# Substitutions in a minibinder against a PIN family toxin

Target sequence: MKTYERVLLDTHAYISLVSDPDRLSPTAYEAVIDIDTEVFVSAASLWEISTKTRLSRLLGGDTLAATFEDRTRLHVLERLPMDFNHSRLAGELDWDHRDPFDRMLAAQSMLENLPLVTKDSRLRAYESIHTIW

Starting binder sequence: NLEKFYRDYLQIFARFYRQNLRAGIKVEGSPQLQDQIRLISEAVGRDPAEVKRAIEKVMARVKREAEEEERRARQ

Modelled complex:
Amino acid sequence: MKTYERVLLDTHAYISLVSDPDRLSPTAYEAVIDIDTEVFVSAASLWEISTKTRLSRLLGGDTLAATFEDRTRLHVLERLPMDFNHSRLAGELDWDHRDPFDRMLAAQSMLENLPLVTKDSRLRAYESIHTIW
Amino acid sequence: NLEKFYRDYLQIFARFYRQNLRAGIKVEGSPQLQDQIRLISEAVGRDPAEVKRAIEKVMARVKREAEEEERRARQ
Repeated sequence: MKTYERVLLDTHAYISLVSDPDRLSPTAYEAVIDIDTEVFVSAASLWEISTKTRLSRLLGGDTLAATFEDRTRLHVLERLPMDFNHSRLAGELDWDHRDPFDRMLAAQSMLENLPLVTKDSRLRAYESIHTIW
Repeated sequence: NLEKFYRDYLQIFARFYRQNLRAGIKVEGSPQLQDQIRLISEAVGRDPAEVKRAIEKVMARVKREAEEEERRARQ
């Protein structure tokens, strides 16, 4: 039984959900569509989208950033802010993965007790968080 | 496949409605409901009146399910 009360999307899972949900695994899709599951998206994901758009590393990123509020409302996503404890833990994680966005998402997943919806192998291999894919 | 997206958005709307029912928040006639109708209509290219009718059916279903759950819990 794979019913989840609350989940956090990584940036790729968010983009997949709002752009092409067929890119989500069946398990991830079932979790994010479930009537009983609260689905969160982090401010870190908007930061990542905006950053990668500025650096010309994300096709369609300007539209994703501009429509973020409407898309979170359409998909009934809870917006998770970053705070000092998230920031401290993200910097302190005993993990050799250097991507700051992934580190913030992992820290939030741990501190808010939110399983992380992700296909990223580095996040899925990190023992300190629970991942869904 | 706009039809699949439509079905998905109606399922997601059911989540929204159930959350508000459990919180004791009236959705009917609210600006939040009008926003959801607009957002779904725009996302799938359907007439807002059609979306509103579909949403009303979803609300009736979710409300019936909630009432049945309460009735069974009292038995």

The target is the PIN family toxin component of a toxin-antitoxin system from Nocardioidaceae, and the binder is a helical protein of 75 residues. All structures and outcomes here are computed predictions, untested by experiment.

The site combines the target's stretch from Y29 to T37 with its stretch from D70 to V76, along with P21. It offers nonpolar side chains, accessible backbone and charged groups. Binder helix 1 spans both stretches, while helix 2 meets target D70, R73 and L74. Each mutant is compared with its parent, the best design up to that point.

## R15F

Should the binder carry R15F, its predicted affinity falls sharply. In the parent, R15 on helix 1 lies against target I35 and hydrogen-bonds to the backbone of V32, D34, T37 and H75. A phenyl ring cannot donate these bonds, which probably explains why the mutant has no reliable placement on the target. The parent stays.

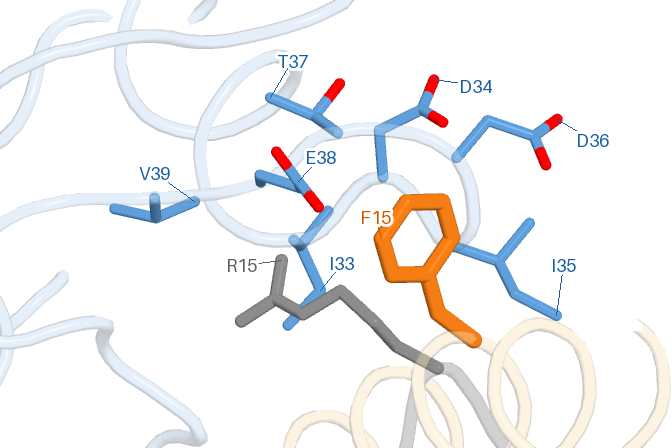
R15F overlaid on the parent's pose near target I33 to V39, with the old side chain gray, the new one orange and target residues blue. These views use one predicted model apiece and draw its polar contacts as dashes; only those that persist from model to model count as bonds in the text.

## Y17R

Relative to the parent, Y17R makes a far poorer predicted binder and is dropped. Y17 on helix 1 has no persistent target contact, and the mutant's binding mode is uncertain, so contacts do not explain the loss. Tyrosine may support the binder's own fold.

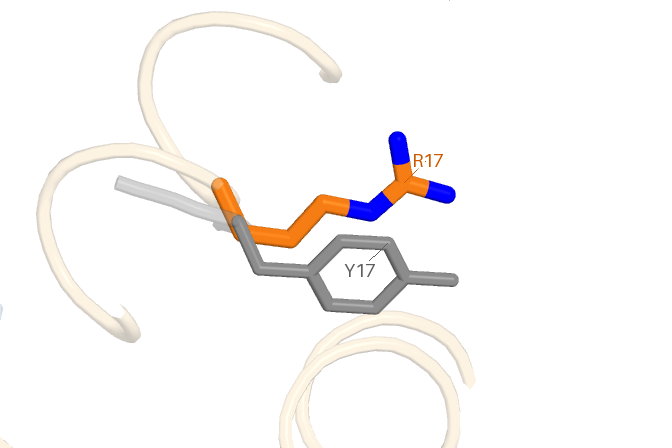
Y17R, with no target residue near enough to be drawn.

## F16Y and Q19I

With F16Y and Q19I, the modelled complex seems more loosely bound, and neither is kept. On the parent's helix 1, F16 rests on target V76, while Q19 grazes E38, V76 and E78. The mutant cannot be placed with confidence. A hydroxyl beside valine or a hydrocarbon beside acidic groups could each be unfavorable.

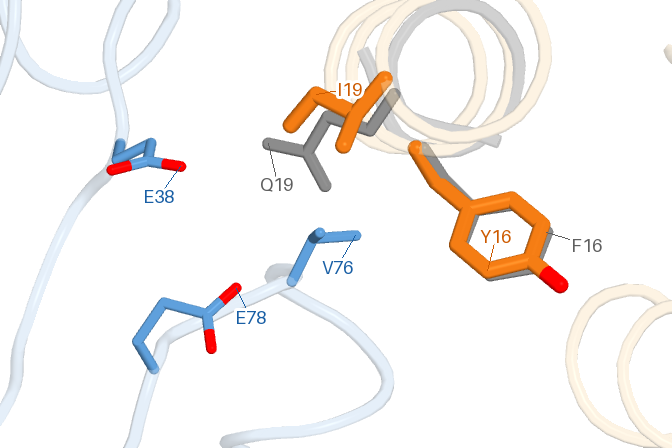
F16Y and Q19I overlaid on the parent's pose, with target E38, V76 and E78.

## A14W and D35T

The pair A14W and D35T is predicted to underperform the parent by a wide margin and is discarded. Binder A14 on helix 1 sits against target I35, and binder D35 on helix 2 forms a salt bridge with target R73. No dependable complex emerges for the mutant. Crowding by tryptophan, loss of the charge pair, or both may be responsible.

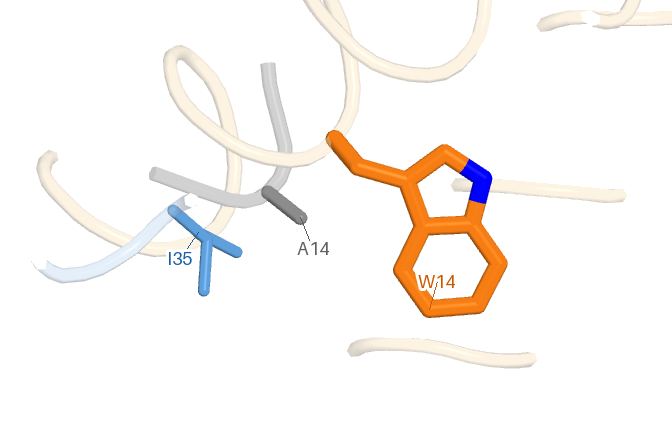
A14W beside target I35.

## Q11I and L39A

Bearing Q11I and L39A, the binder is expected to bind much less strongly, so the parent stays. Q11 on helix 1 originally contacts target I33, and L39 on helix 2 covers target D70, R73 and L74. The mutant's position is unresolved. Alanine probably cannot fill leucine's space, although Q11I may also contribute.

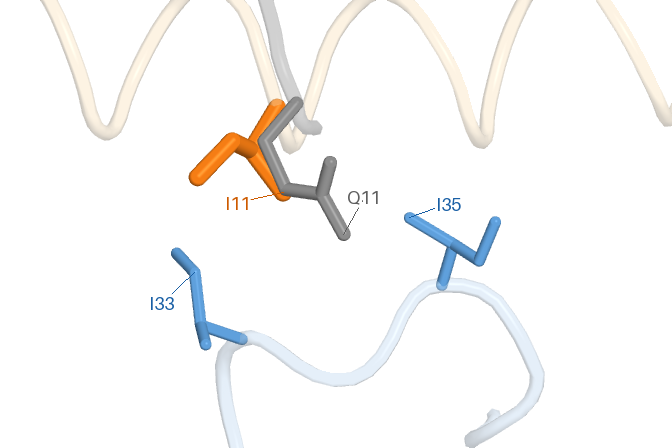
Q11I beside target I33 and I35.

## F5A

Should the binder carry F5A, its predicted affinity rises. F5, early in helix 1, leans on target P21, whereas A5 makes no lasting target contact. The aromatic contact thus appears dispensable, though its removal does not itself explain the gain. F5A is carried forward in the new parent.

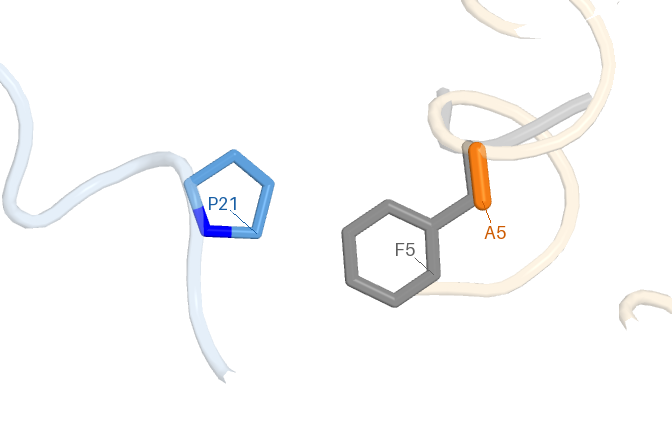
F5A beside target P21.

## Y9F

Relative to the parent, Y9F gives a roughly equivalent predicted binder. Either ring at this helix 1 position lies against target L74 and H75, suggesting that the hydroxyl adds little. The parent retains Y9.

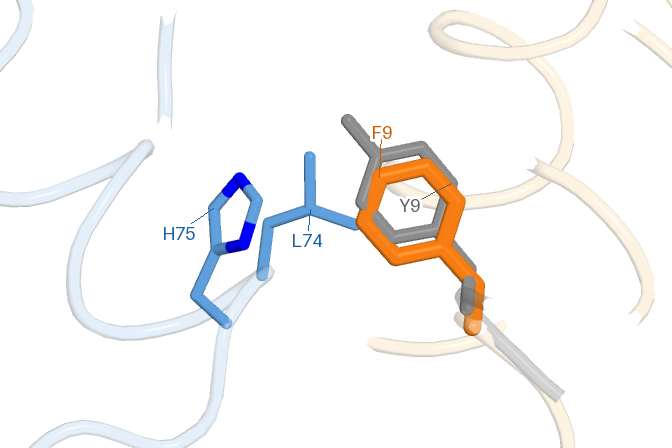
Y9F beside target L74 and H75.

## K4L and R15A

With K4L and R15A, the modelled complex seems far more loosely bound, and both are dropped. In this parent, K4 on helix 1 hydrogen-bonds to target Y29, and R15 to the backbone of target V32, D34, H75 and V76. Neither new side chain can make such bonds, a plausible reason that the mutant lacks a well-defined binding mode.

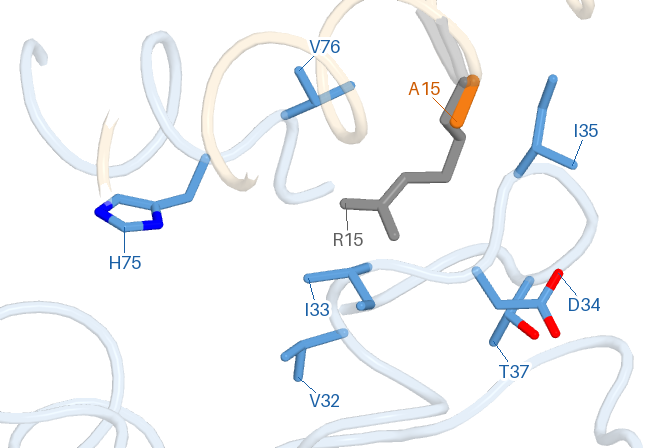
R15A overlaid on the parent's pose, with target V32 to I35, T37, H75 and V76.

## R15M

R15M alone falls far behind the parent in predicted binding and is not kept. Methionine is long and flexible like arginine, but lacks the guanidinium group that bonds to the target backbone. The mutant has no trustworthy placement, suggesting that a chain suited to nonpolar contact with target I35 is not enough.

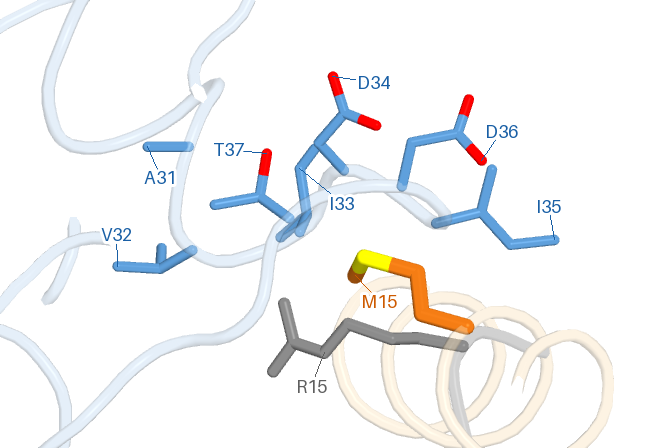
R15M overlaid on the parent's pose, with target A31 to T37.

## R18K and Q36N

Bearing R18K and Q36N, the binder is predicted to bind much less strongly, and the parent stands. On helix 1, K18 preserves arginine's contact with target I35 and its salt bridge to D36. On helix 2, N36 loses glutamine's light contact with target R73, L74 and V76. These modest differences do not account for so large a loss, and neither substitution can be singled out.

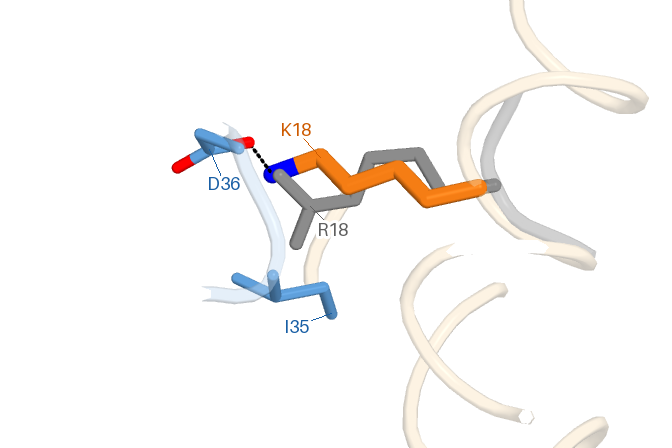
R18K beside target I35 and D36.

## A5R and Q19R

Should the binder carry A5R and Q19R, its computed affinity rises. R5 brushes target V18 and P21, where alanine had no stable contact. R19 replaces glutamine's glancing contacts with a salt bridge to target E78. That charge pairing is a plausible source of the gain, but its share is not isolated. Both substitutions enter the parent.

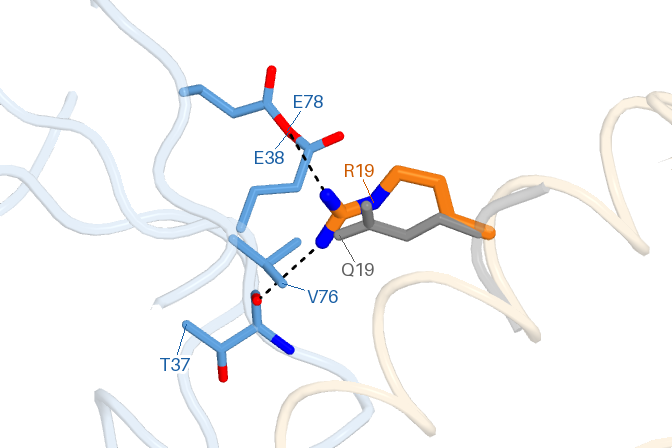
Q19R beside target T37, E38, V76 and E78.

## Q11F and L39G

With Q11F and L39G, the modelled complex seems much more loosely bound, and the pair is discarded. F11 settles against target I33, which Q11 only skims in this parent. G39 gives up leucine's packing, leaving a faint contact with target L74, and glycine may also destabilize helix 2. Binder R15 loses its hydrogen bond to the target V76 backbone. A new salt bridge from binder R22 to target D36 and a hydrogen bond from binder Q36 to the target R73 backbone apparently do not compensate.

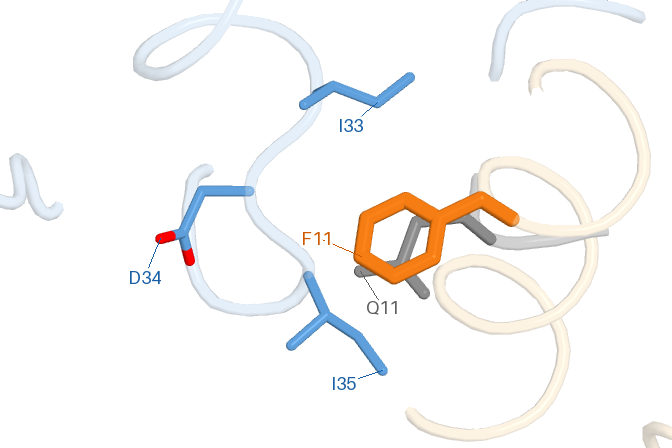
Q11F beside target I33, D34 and I35.

## Q11F

Relative to the parent, Q11F alone makes a far poorer predicted binder and is dropped. F11 again meets target I33, and binder R15 again loses its bond to the target V76 backbone, so neither change requires L39G. The ring may gain local packing at the cost of disturbing R15, one helical turn away.

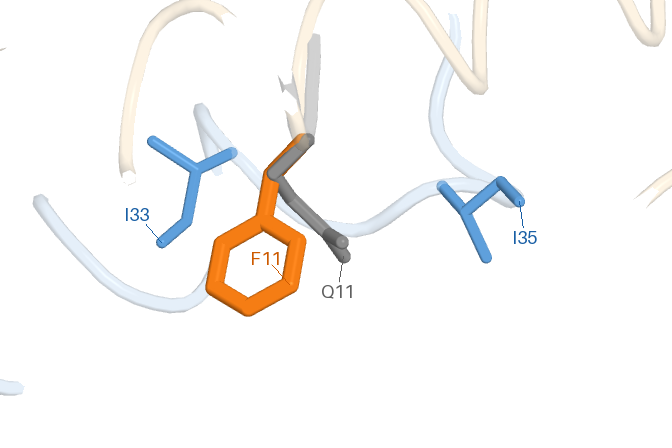
Q11F beside target I33 and I35.

## I12L and K52L

The pair I12L and K52L is predicted to outperform the parent. On helix 1, L12 keeps isoleucine's contacts with target I33 and H75 but not V76. Position 52 on helix 3 has no sustained target contact before or after. The contacts leave the gain unexplained, though leucine's strong helical preference might help. Both substitutions are carried forward, with neither credited alone.

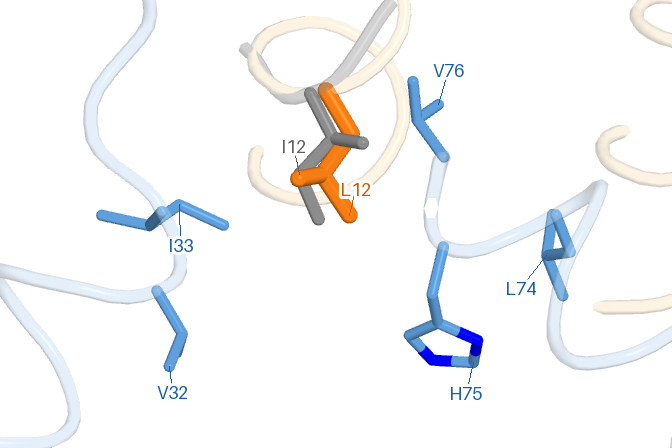
I12L among target V32, I33, L74, H75 and V76.

## Q36W

Bearing Q36W, the binder is expected to bind far less strongly, so Q36 stays. Tryptophan turns a light contact with target L74 into firm packing, but the binder shifts. Binder Y9 leaves target L74, and binder D8 leaves target I33, trades its hydrogen bond to Y29 for one involving backbone, and approaches the like-charged D22. These changes seem to outweigh a new salt bridge between binder R5 and target D20.

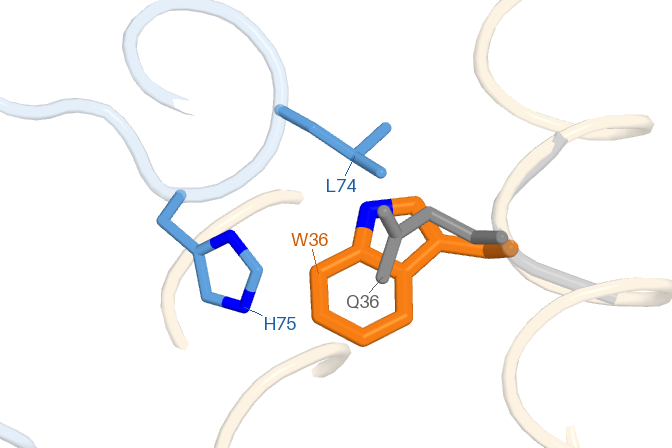
Q36W beside target L74 and H75, with the parent overlaid on the new pose.

## R15V and R18H

Should the binder carry R15V and R18H, its predicted affinity drops steeply, and the parent remains. Both new residues still touch target I35, but R15's backbone hydrogen bonds and R18's salt bridge to target D36 disappear. Binder D8 and A14 also lose their packing, while binder R22 picks up target D36. Contact with I35 seems a poor substitute for the arginines' polar interactions.

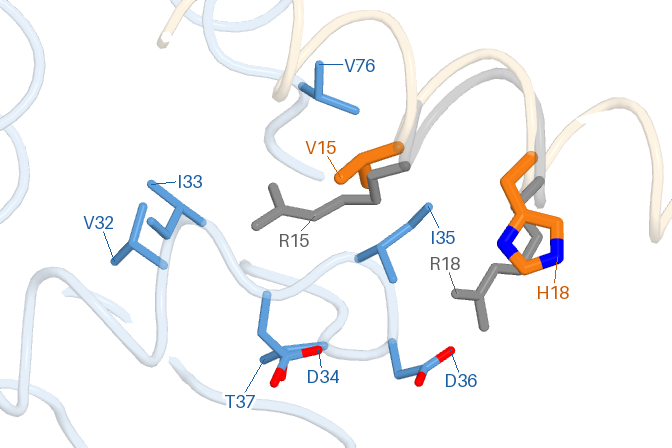
R15V and R18H beside target V32 to T37 and V76.

## R15W and L39F

Relative to the parent, R15W with L39F makes a much poorer predicted binder, and neither is kept. The mutant has no convincing bound arrangement. Tryptophan probably cannot reproduce arginine's bonds to the target backbone, and phenylalanine may fit poorly where leucine meets target D70, R73 and L74.

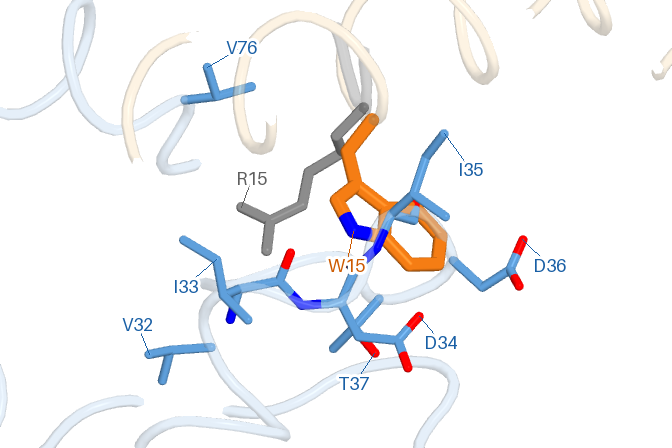
R15W overlaid on the parent's pose, with target V32 to T37 and V76.

## The final design and what the target favors

The best design carries F5R (by way of F5A), I12L, Q19R and K52L. It is predicted to bind far better than the starting design, with a confidently modelled interface.

Final binder sequence: NLEKRYRDYLQLFARFYRRNLRAGIKVEGSPQLQDQIRLISEAVGRDPAEVLRAIEKVMARVKREAEEEERRARQ

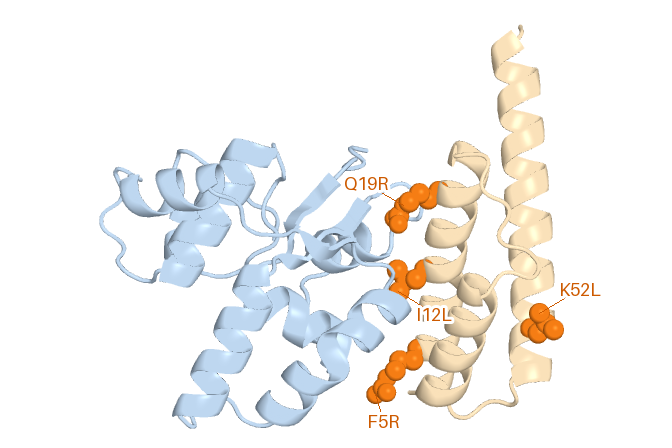
The final complex, with the target pale blue, the binder pale orange and side chains that differ from the start shown as orange spheres.

The predictions favor arginine at binder position 15, donating hydrogen bonds to the backbone of target V32, D34, T37 and V76. Every mutant lacking it fares far worse. Nearby, they favor R18 and R19 opposite the target's acidic D36 and E78, although these positions change only in paired substitutions.

Nonpolar packing surrounds these interactions. The favored binder sets tyrosine or phenylalanine at position 9 against target L74 and H75, L12 against I33 and H75, a small A14 against I35, F16 against V76, and L39 against D70, R73 and L74. Binder D8 adds a hydrogen bond to target Y29, while position 5 needs no aromatic ring.

The predictions argue against replacing binder Q11 or Q36 with bulky aromatics, which add local packing while other contacts are lost. They also disfavor arginine in place of Y17 and, less certainly, shrinking L39 or enlarging A14.